Designing a minibinder against a fungal ADF-H domain

How does a small helical protein grip a surface that mixes oily side chains, charged groups and exposed loop backbone? Nonpolar groups gain from being covered, but polar groups give up water when buried and need partners to replace it. This is the problem posed by the target, an ADF-H domain-containing protein from Fungi incertae sedis.

Target sequence: MAASSVTCTIAPKVLEDVEQFRLQKPSANMQVYVAKIDRVNHTVVHDETFEDIGFDELVEELPDDAPRYVIVSYRFVHDDGRVSYPLVFVYYCPQTSAMPARMLYASTQQLFEKVAHLGKSYMLQDKTHFNKEWLESNLNKFAS

Starting binder, 71 residues: QGHEPMTEEEYEAILEKLAELGSPEFMEAIYKQMENNEELFEQMSPEEFLEFIEEFAALFERQQAERKKQQ

This is the structural model for those sequences.
């Protein structure tokens, strides 16, 4: 998708938060930073931070009917036994979201990736698929 | 699908809103947005499209105001 010239802005605090989230010493198997679009101000802002959360709990915390930008610090054990903590950007966009909201997130997603120095996003429409198998499958595609 | 044919009232509301907002710059931005997201726009009901136009206009005006500050 070509970048639109009309996007939401990214709050400076979110950029600072993501940088701190990237540089932190990992303290759990999974830590999550969630951002959302403030539709009144058309700005990407902080929503929630989870310092230690499992997939089932994260799925319960995500709204059923609104998109979110989800950044995951995930303890990943590679095939050779190495342990890393890749930062995974999940673009959560459930089909039950209002169409104007889906458009705002879609139009802003590439800008957010760029300015927050995030890697490729993985789109997720069904939050029940947000599990270990799904996440590690996507990580393995990039580990080679 | 759940989307019924557009009524004449809905169509005219859309045309009226676009005419009210329709600077050449705004219309170009709308066309680019629709081009980049054809599948989503095809799924929109007329009511959803009016809601989108209002929200997009607010975003567009905010962005224009930011550009003026940088001049």
């Amino acid at each position: 998708m070509a970048a639109s010239s009309v996007t939401c802005t990214i709050a400076p605090k979110v950029l600072e938060d993501v940088e701190q989230f990237r540089l932190q010493k990992p303290s759990a198997n999974m830590q999550v930073y969630v951002a959302k679009i403030d539709r009144v101000n058309h700005t990407v802002v902080h929503d929630e931070t989870f310092e230690d959360i499992g997939f089932d709990e994260l799925v319960e915390e995500l709204p059923d009917d609104a998109p979110r930008y989800v950044i995951v610090s995930y303890r990943f054990v590679h095939d050779d036994g190495r342990v890393s903590y890749p930062l995974v950007f999940v673009y959560y966009c459930p089909q039950t979201s209002a169409m104007p909201a889906r458009m705002l997130y879609a139009s802003t997603q590439q800008l957010f990736e760029k300015v927050a120095h995030l890697g490729k996003s993985y789109m997720l429409q069904d939050k029940t698929h947000f599990n270990k198998e799904w996440l590690e499958s996507n990580l393995n595609k990039f580990a080679s | 699908q759940g989307h019924e044919p557009m009524t004449e009232e809905e169509y005219e509301a859309i045309l009226e809103k676009l005419a009210e907002l329709g600077s050449p710059e705004f219309m170009e931005a709308i066309y680019k947005q629709m081009e980049n997201n054809e599948e989503l726009f095809e799924q929109m009901s007329p009511e959803e499209f009016l809601e989108f136009i209002e929200e997009f206009a607010a975003l567009f005006e905010r962005q224009q105001a930011e550009r003026k500050k940088q001049q």

All structures and binding effects here are predictions, not measurements. Each variant is built on the reference, the best design up to that point, and compared with it. Mutations are always in the binder, and target residues are labelled as such.

Q: Is Asn37→His, in a binder loop, predicted to sacrifice binding strength?

A: No, predicted strength improves, and this variant becomes the reference. The starting design has no reliable placement on the target, whereas His37 rests against target Met103 and Ala106. Its flat ring plausibly covers this helical surface better than a small amide can.

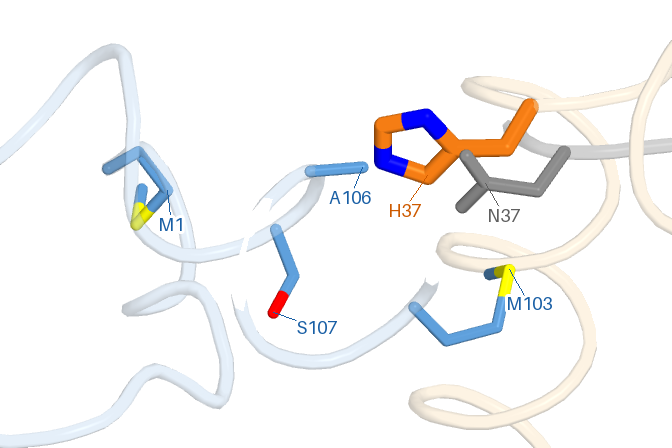
Asn37→His with target Met103, Ala106 and Ser107, showing the old side chain in gray, the new in orange and target residues in blue. The close-ups each come from a single predicted structure, whose polar contacts are dashed; the text follows the consensus of the predictions, so the two can differ.

Q: Do Glu48→Thr, Glu51→Arg and Gln63→Phe, all in helix 4, weaken or strengthen modelled binding?

A: They weaken it greatly and are dropped. In the reference, Glu48 touches target Met99, Glu51 touches target Pro100, and Gln63 lies against target Val6 while hydrogen-bonding to the backbone of target Ser5. The variant has no convincing binding mode. Phenylalanine cannot supply that hydrogen bond, though the charge changes may also matter.

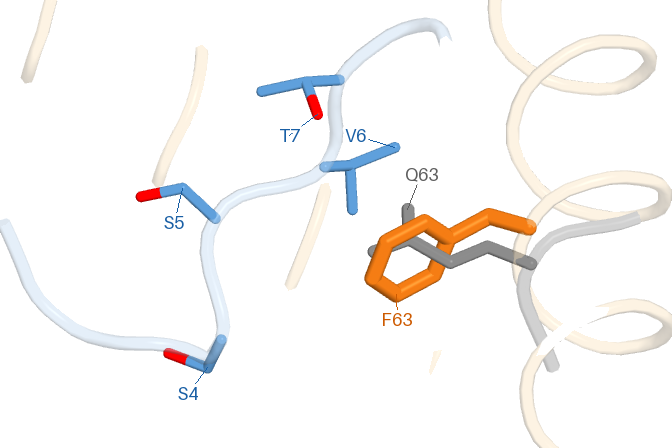
Gln63→Phe with target Ser4, Ser5, Val6 and Thr7.

Q: Are Glu48→Arg, Phe52→Tyr and Leu59→Phe, in helix 4, expected to enhance or reduce affinity?

A: They are expected to reduce it sharply, so the reference stands. The original residues meet target Met99, target Met103, and target Val6, Thr7 and His42, respectively. The variant cannot be placed with confidence. Charge reversal at 48 or crowding at 59 could be responsible, but this variant cannot separate the mutations.

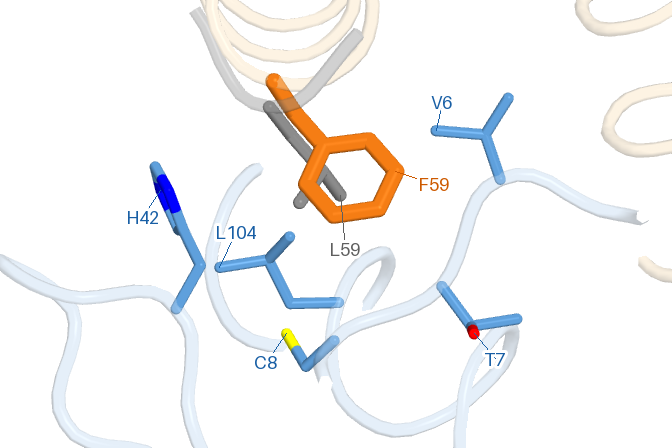
Leu59→Phe, laid onto the reference pose, with target Val6, Thr7 and His42.

Q: Is the variant with Lys32→Gln in helix 2 and Glu48→Asp and Gln64→Met in helix 4 predicted to bind worse than the reference?

A: No, it is predicted to bind better and becomes the reference. The shorter Asp48 still touches target Met99, which binder Leu40 now reaches too. Position 32 gives up faint contact with target Ala3 and Ser5, and position 64 has no lasting contact before or after. A closer fit around the target methionine may explain the shared gain.

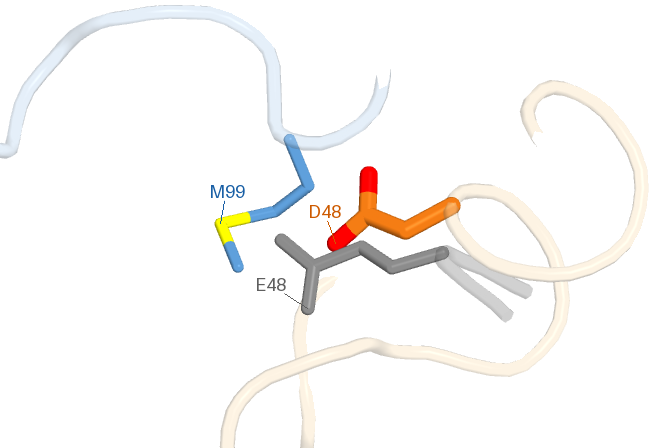
Glu48→Asp with target Met99.

Q: Do Gln33→Asp, Leu40→Val and Glu51→Val, in helices 2, 3 and 4, sacrifice computed binding strength?

A: Yes, computed strength falls, and none is kept. Leu40 spans target Met99, Arg102 and Met103, while the shorter valine reaches only the last. Val51 still meets target Pro100. Asp33 gains a hydrogen bond to target Ser107, and other contacts appear elsewhere, but these may not repay the lost packing at 40.

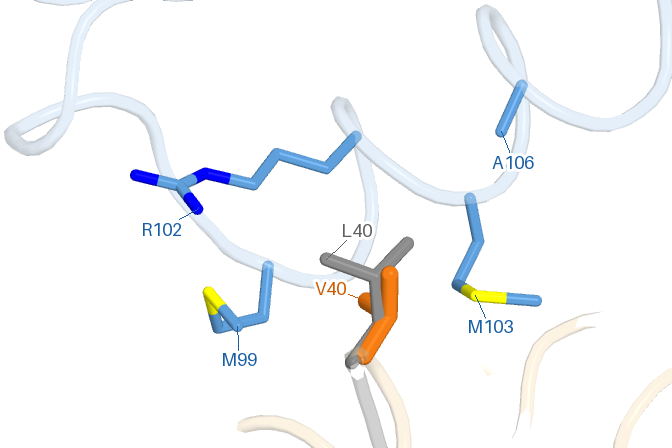
Leu40→Val with target Met99, Arg102 and Met103.

Q: Does Arg62→Lys, in helix 4, weaken or strengthen predicted binding?

A: Neither; the prediction is about steady, and Arg62 stays. Arginine hydrogen-bonds to target His42 and the backbone of target Val40, and leans on target Asn41. Lysine bonds to the backbone of target Asn41 instead. Either long, positive donor seems to suit this loop.

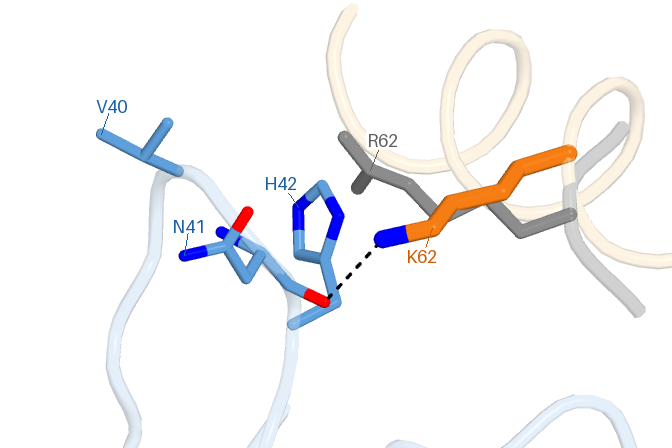
Arg62→Lys with target Val40, Asn41 and His42.

Q: Are Gln33→Asp, Leu59→Asp and Gln63→Ser expected to enhance or reduce affinity?

A: A large reduction is expected, and they are discarded. No dependable complex emerges. In the reference, Gln33 only grazes the target, Leu59 sits against target Val6, Thr7 and His42, and Gln63 bonds to the backbone of target Ser5 and Thr7. Burying a charge at 59 is probably costly, and serine may be too short at 63.

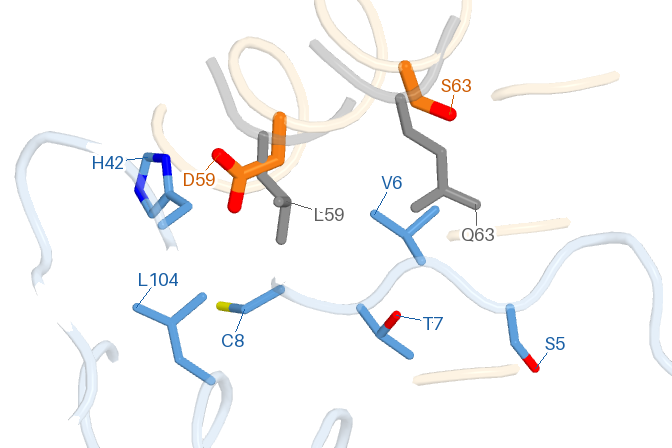
Leu59→Asp and Gln63→Ser, laid onto the reference pose, with target Ser5, Val6, Thr7 and His42.

Q: Is the variant with Phe52→Tyr alone a worse binder than the reference in the modelling?

A: No, it is modelled as better, and Tyr52 carries forward. The ring keeps its contact with target Met103 and extends to target Pro100. Elsewhere, Gln33 bonds to the backbone of target Val6, Arg62 bonds to that of target Asn41, and His37 reaches target Ser107. The slightly longer side chain may settle the whole interface. Its earlier companions at 48 and 59 probably mask this benefit.

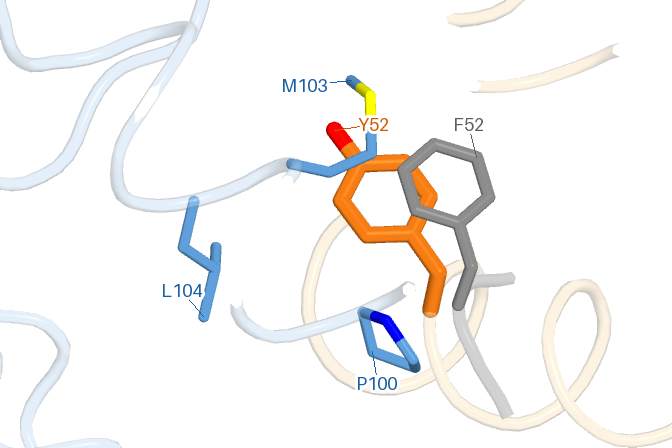
Phe52→Tyr with target Pro100, Met103 and Leu104.

Q: Does Leu59→Thr sacrifice predicted binding strength?

A: Yes, the predicted loss is large, and Leu59 stays. Leucine nestles against target Val6 and His42, while the threonine variant has no trustworthy placement. Because the mutation comes alone, it singles out this position: a short, partly polar side chain apparently cannot fill leucine's space.

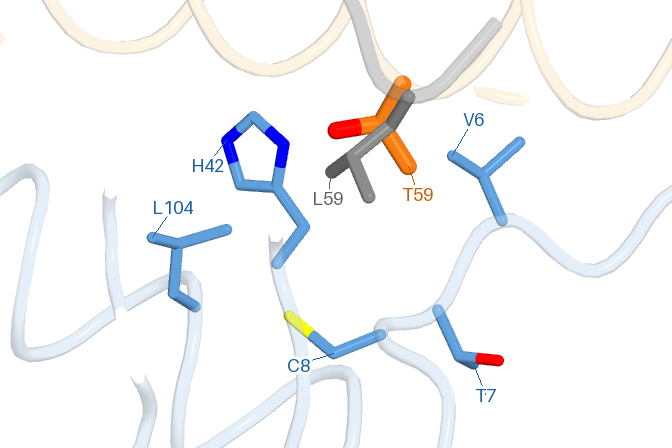
Leu59→Thr with target Val6, Thr7 and His42.

Q: Do Leu18→Ala in helix 1 and Ala57→Lys and Glu66→Leu in helix 4 weaken or strengthen computed binding?

A: They strengthen it, and all join the reference. None of the old residues touches the target consistently, and of the new ones only Leu66 brushes it, at target Thr9. Binder Arg67 gains a hydrogen bond to the backbone of target Ser5. The effect may be indirect, as the contacts do not reveal which mutation helps.

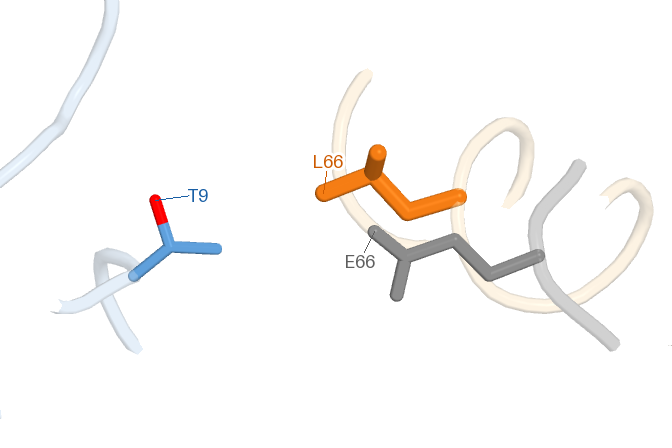
Glu66→Leu with target Thr9.

Q: On this reference, is Arg62→Lys expected to enhance or reduce affinity?

A: It is expected to do neither and is not adopted. Lysine keeps the bond to the backbone of target Val40 and exchanges contact with target Asn41 for a hydrogen bond to target His42, seemingly an even trade.

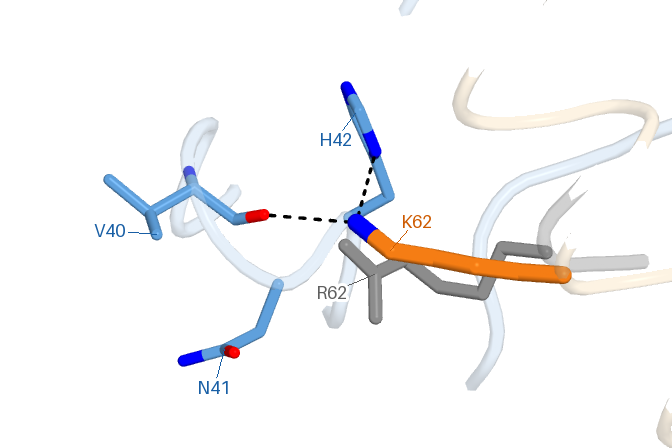
Arg62→Lys beside target Val40, Asn41 and His42.

Q: Is the variant combining Gly2→Asn in the opening loop, Phe41→Arg in helix 3 and Arg62→Lys predicted to bind worse than the reference?

A: No, it is predicted to bind better and takes over as the reference. Position 2 makes no lasting contact either way, and position 41 loses its packing against target Met103. Lys62 bonds to target His42 and the backbone of target Val40 while touching target Asn41. Since lysine alone changes little, the gain probably involves its companions, but the contacts do not explain how.

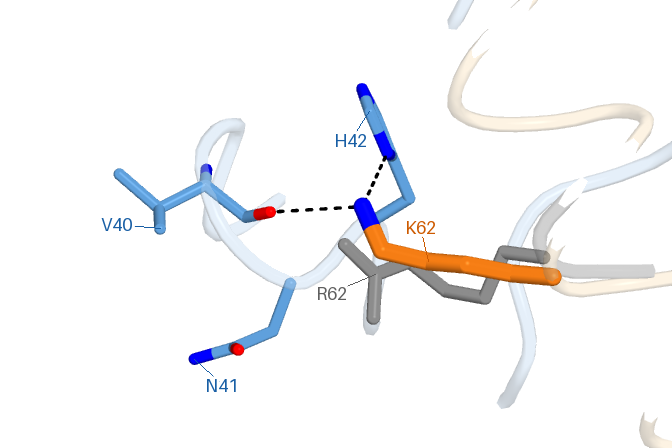
Arg62→Lys near target Val40, Asn41 and His42.

Q: Does Ala58→Tyr, in helix 4, sacrifice modelled binding strength?

A: No, modelled strength is roughly preserved, and Ala58 stays. Both side chains only skim target His42, so the ring appears to add little useful surface. Lys62 loses its contacts with target Asn41 and His42 without a clear net penalty.

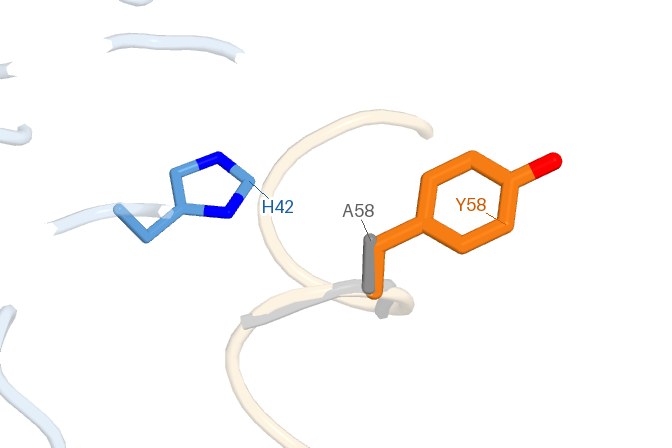
Ala58→Tyr with target His42.

Q: Does Phe60→Tyr, in helix 4, weaken or strengthen predicted binding?

A: Neither; it holds about level, and Phe60 remains. Either ring just grazes target Val6, although Glu55 gains contact with target Pro100. The same substitution helps at 52, perhaps because that ring sits firmly in the interface and this one lies at its edge.

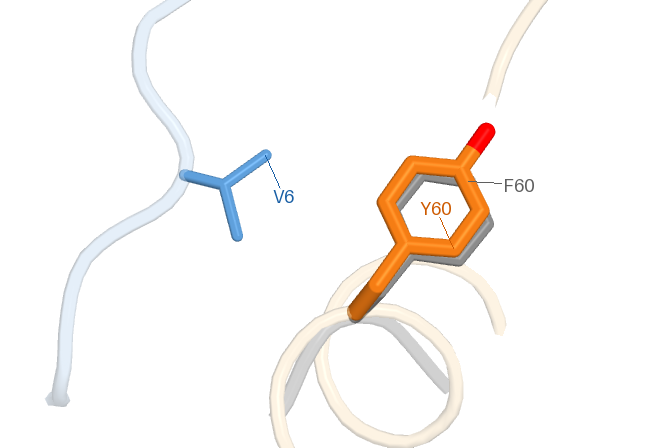
Phe60→Tyr with target Val6.

Q: Are Ala29→Ser in helix 2, Gln43→Met in helix 3 and Met44→Arg in the following loop expected to enhance or reduce affinity?

A: They are expected to reduce it greatly and are rejected. Met43 loses glutamine's hydrogen bond to target Arg102. Arg44 keeps contact with target Met99, loses target Met103 and brings positive charge close to target Arg102, a likely repulsion. The binder shifts, with Ser29 bonding to the backbone of target Ser4 and His37 leaving target Met103 and Ser107.

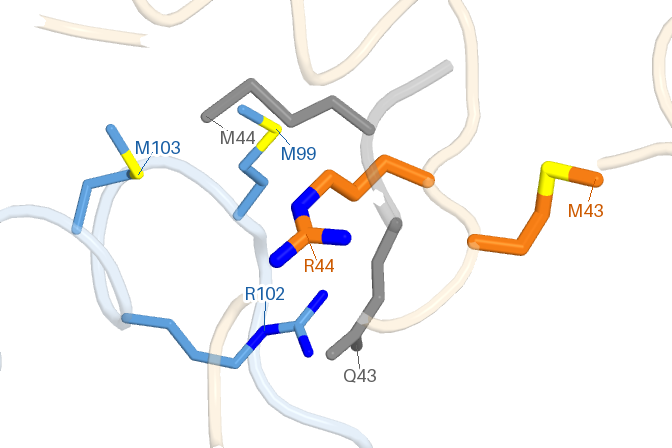
Met44→Arg and Gln43→Met with target Met99, Arg102 and Met103.

Q: Is the variant with Glu28→Ala in helix 2, Tyr52→Phe and Ala58→Pro computed to bind worse than the reference?

A: Yes, computed binding is worse, and the reference holds. Position 28 loses faint contact with target Met1 and Ala2, Phe52 still meets target Pro100 and Met103, and Pro58 still skims target His42. Gln33 moves from target Val6 to target Met103 and Ser107, and Lys62 releases target Val40 and Asn41. Undoing the helpful tyrosine may contribute, as may proline's tendency to distort a helix.

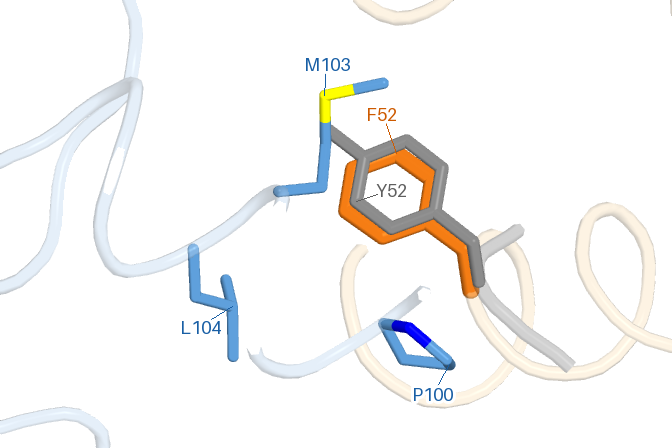
Tyr52→Phe with target Pro100, Met103 and Leu104.

Q: Do Ala29→Phe in helix 2 and Glu55→Tyr and Leu59→Ser in helix 4 sacrifice predicted binding strength?

A: Yes, predicted strength drops steeply, and none is retained. Glu55 forms a salt bridge with target Arg39 and a hydrogen bond with target His42, whereas tyrosine merely lies against them. Ser59 keeps target His42 but loses target Val6 and Thr7. Phe29 now covers those residues, apparently without making up for the losses.

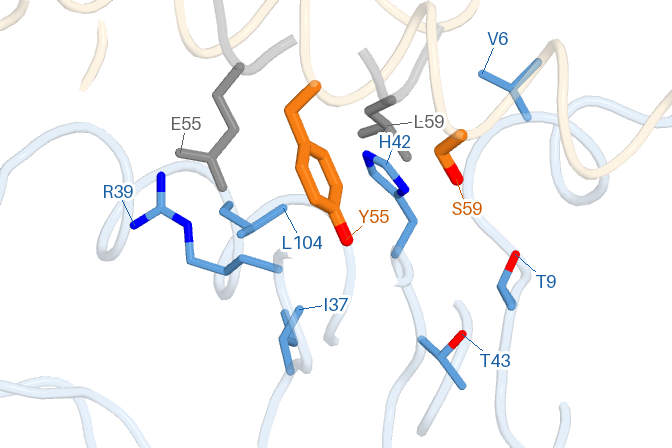
Glu55→Tyr and Leu59→Ser with target Val6, Arg39, His42 and Leu104.

Q: Do the loop mutation His37→Ile and the helix 4 mutations Lys62→Ser and Arg67→Trp weaken or strengthen modelled binding?

A: They weaken it severely and are set aside. The variant finds no credible seat on the target. In the reference, His37 covers target Met103, Ala106 and Ser107, while Lys62 and Arg67 bond to the backbone of target Val40 and Ser5, respectively. Losing the flat ring or either long donor could contribute.

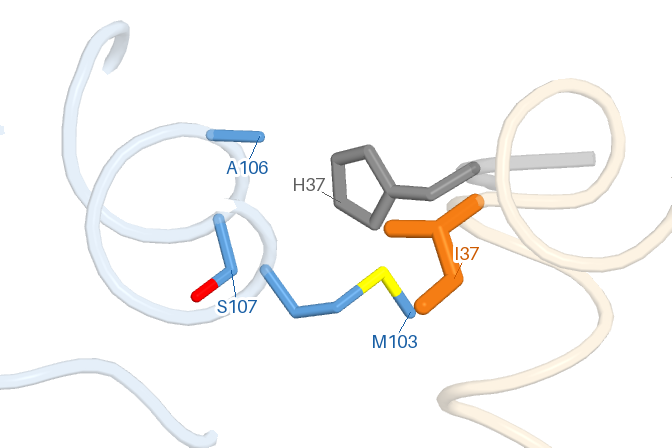
His37→Ile with target Met103, Ala106 and Ser107.

Q: Are Glu28→Phe, Leu59→Thr and Arg67→Tyr expected to enhance or reduce affinity?

A: They are expected to reduce it greatly, leaving the reference unchanged. Thr59 keeps target Thr7 and His42 but loses target Val6. Neither new ring makes lasting contact, so the bond from position 67 to target Ser5 disappears, and Lys62 also changes partners. Given its effect alone, threonine is a likely cause, though perhaps not the only one.

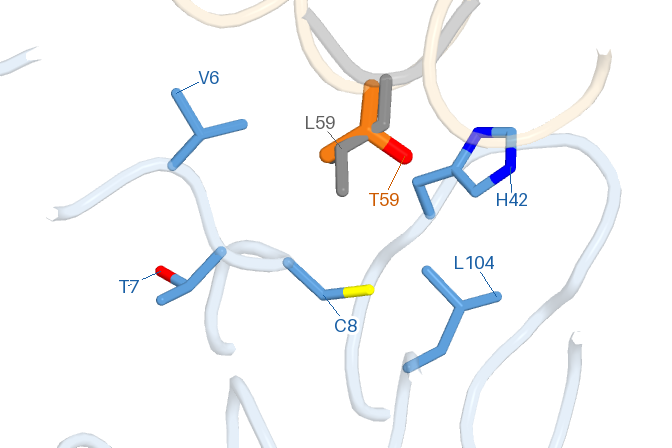
Leu59→Thr beside target Val6, Thr7 and His42.

The best design overall is the reference established by Gly2→Asn, Phe41→Arg and Arg62→Lys. It also carries Leu18→Ala, Lys32→Gln, Asn37→His, Glu48→Asp, Phe52→Tyr, Ala57→Lys, Gln64→Met and Glu66→Leu. It is predicted to bind far better than the start, with a confidently modelled interface.

Final sequence: QNHEPMTEEEYEAILEKAAELGSPEFMEAIYQQMENHEELREQMSPEDFLEYIEEFKALFEKQMALRKKQQ

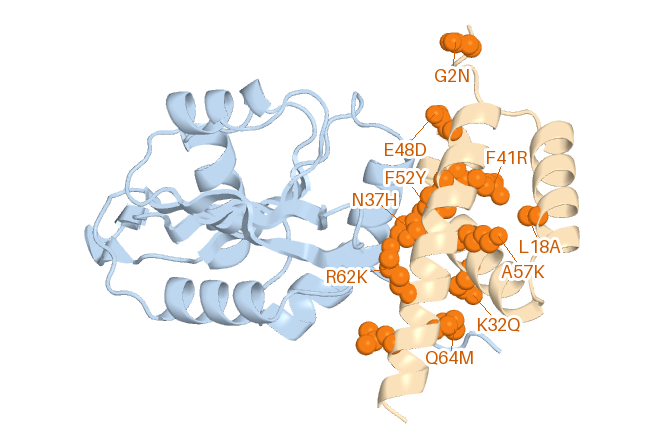
The whole final complex, with the target pale blue, the binder pale orange and side chains that differ from the start as orange spheres.

The predictions favor a binder that covers the target's nonpolar patches and offers polar partners around them. Over target Met99, Pro100 and Met103, they favor rings at binder His37 and Tyr52, each supported by a single mutation, alongside nonpolar Leu40 and Met44, with Asp48 touching target Met99. Against target Val6, Thr7 and His42, they favor leucine at binder position 59, with binder Phe56 also covering the valine. Binder Glu25 rests against target Met1.

Around these patches, the favored design pairs acidic Glu55 with target Arg39 and His42, and neutral, polar Gln43 with target Arg102. Long hydrogen-bonding side chains at binder positions 33, 62, 63 and 67 reach the target's loop backbone, with lysine and arginine about equivalent at 62. Most of these polar preferences rest on combined mutations and are less certain.

The predictions argue against replacing Leu59, since every variant that does so fares far worse. More tentatively, they disfavor shortening Leu40, placing positive charge beside target Arg102, trading polar partners for aromatic bulk and putting proline in helix 4. Tyrosine at the peripheral binder positions 58 and 60 brings no predicted gain.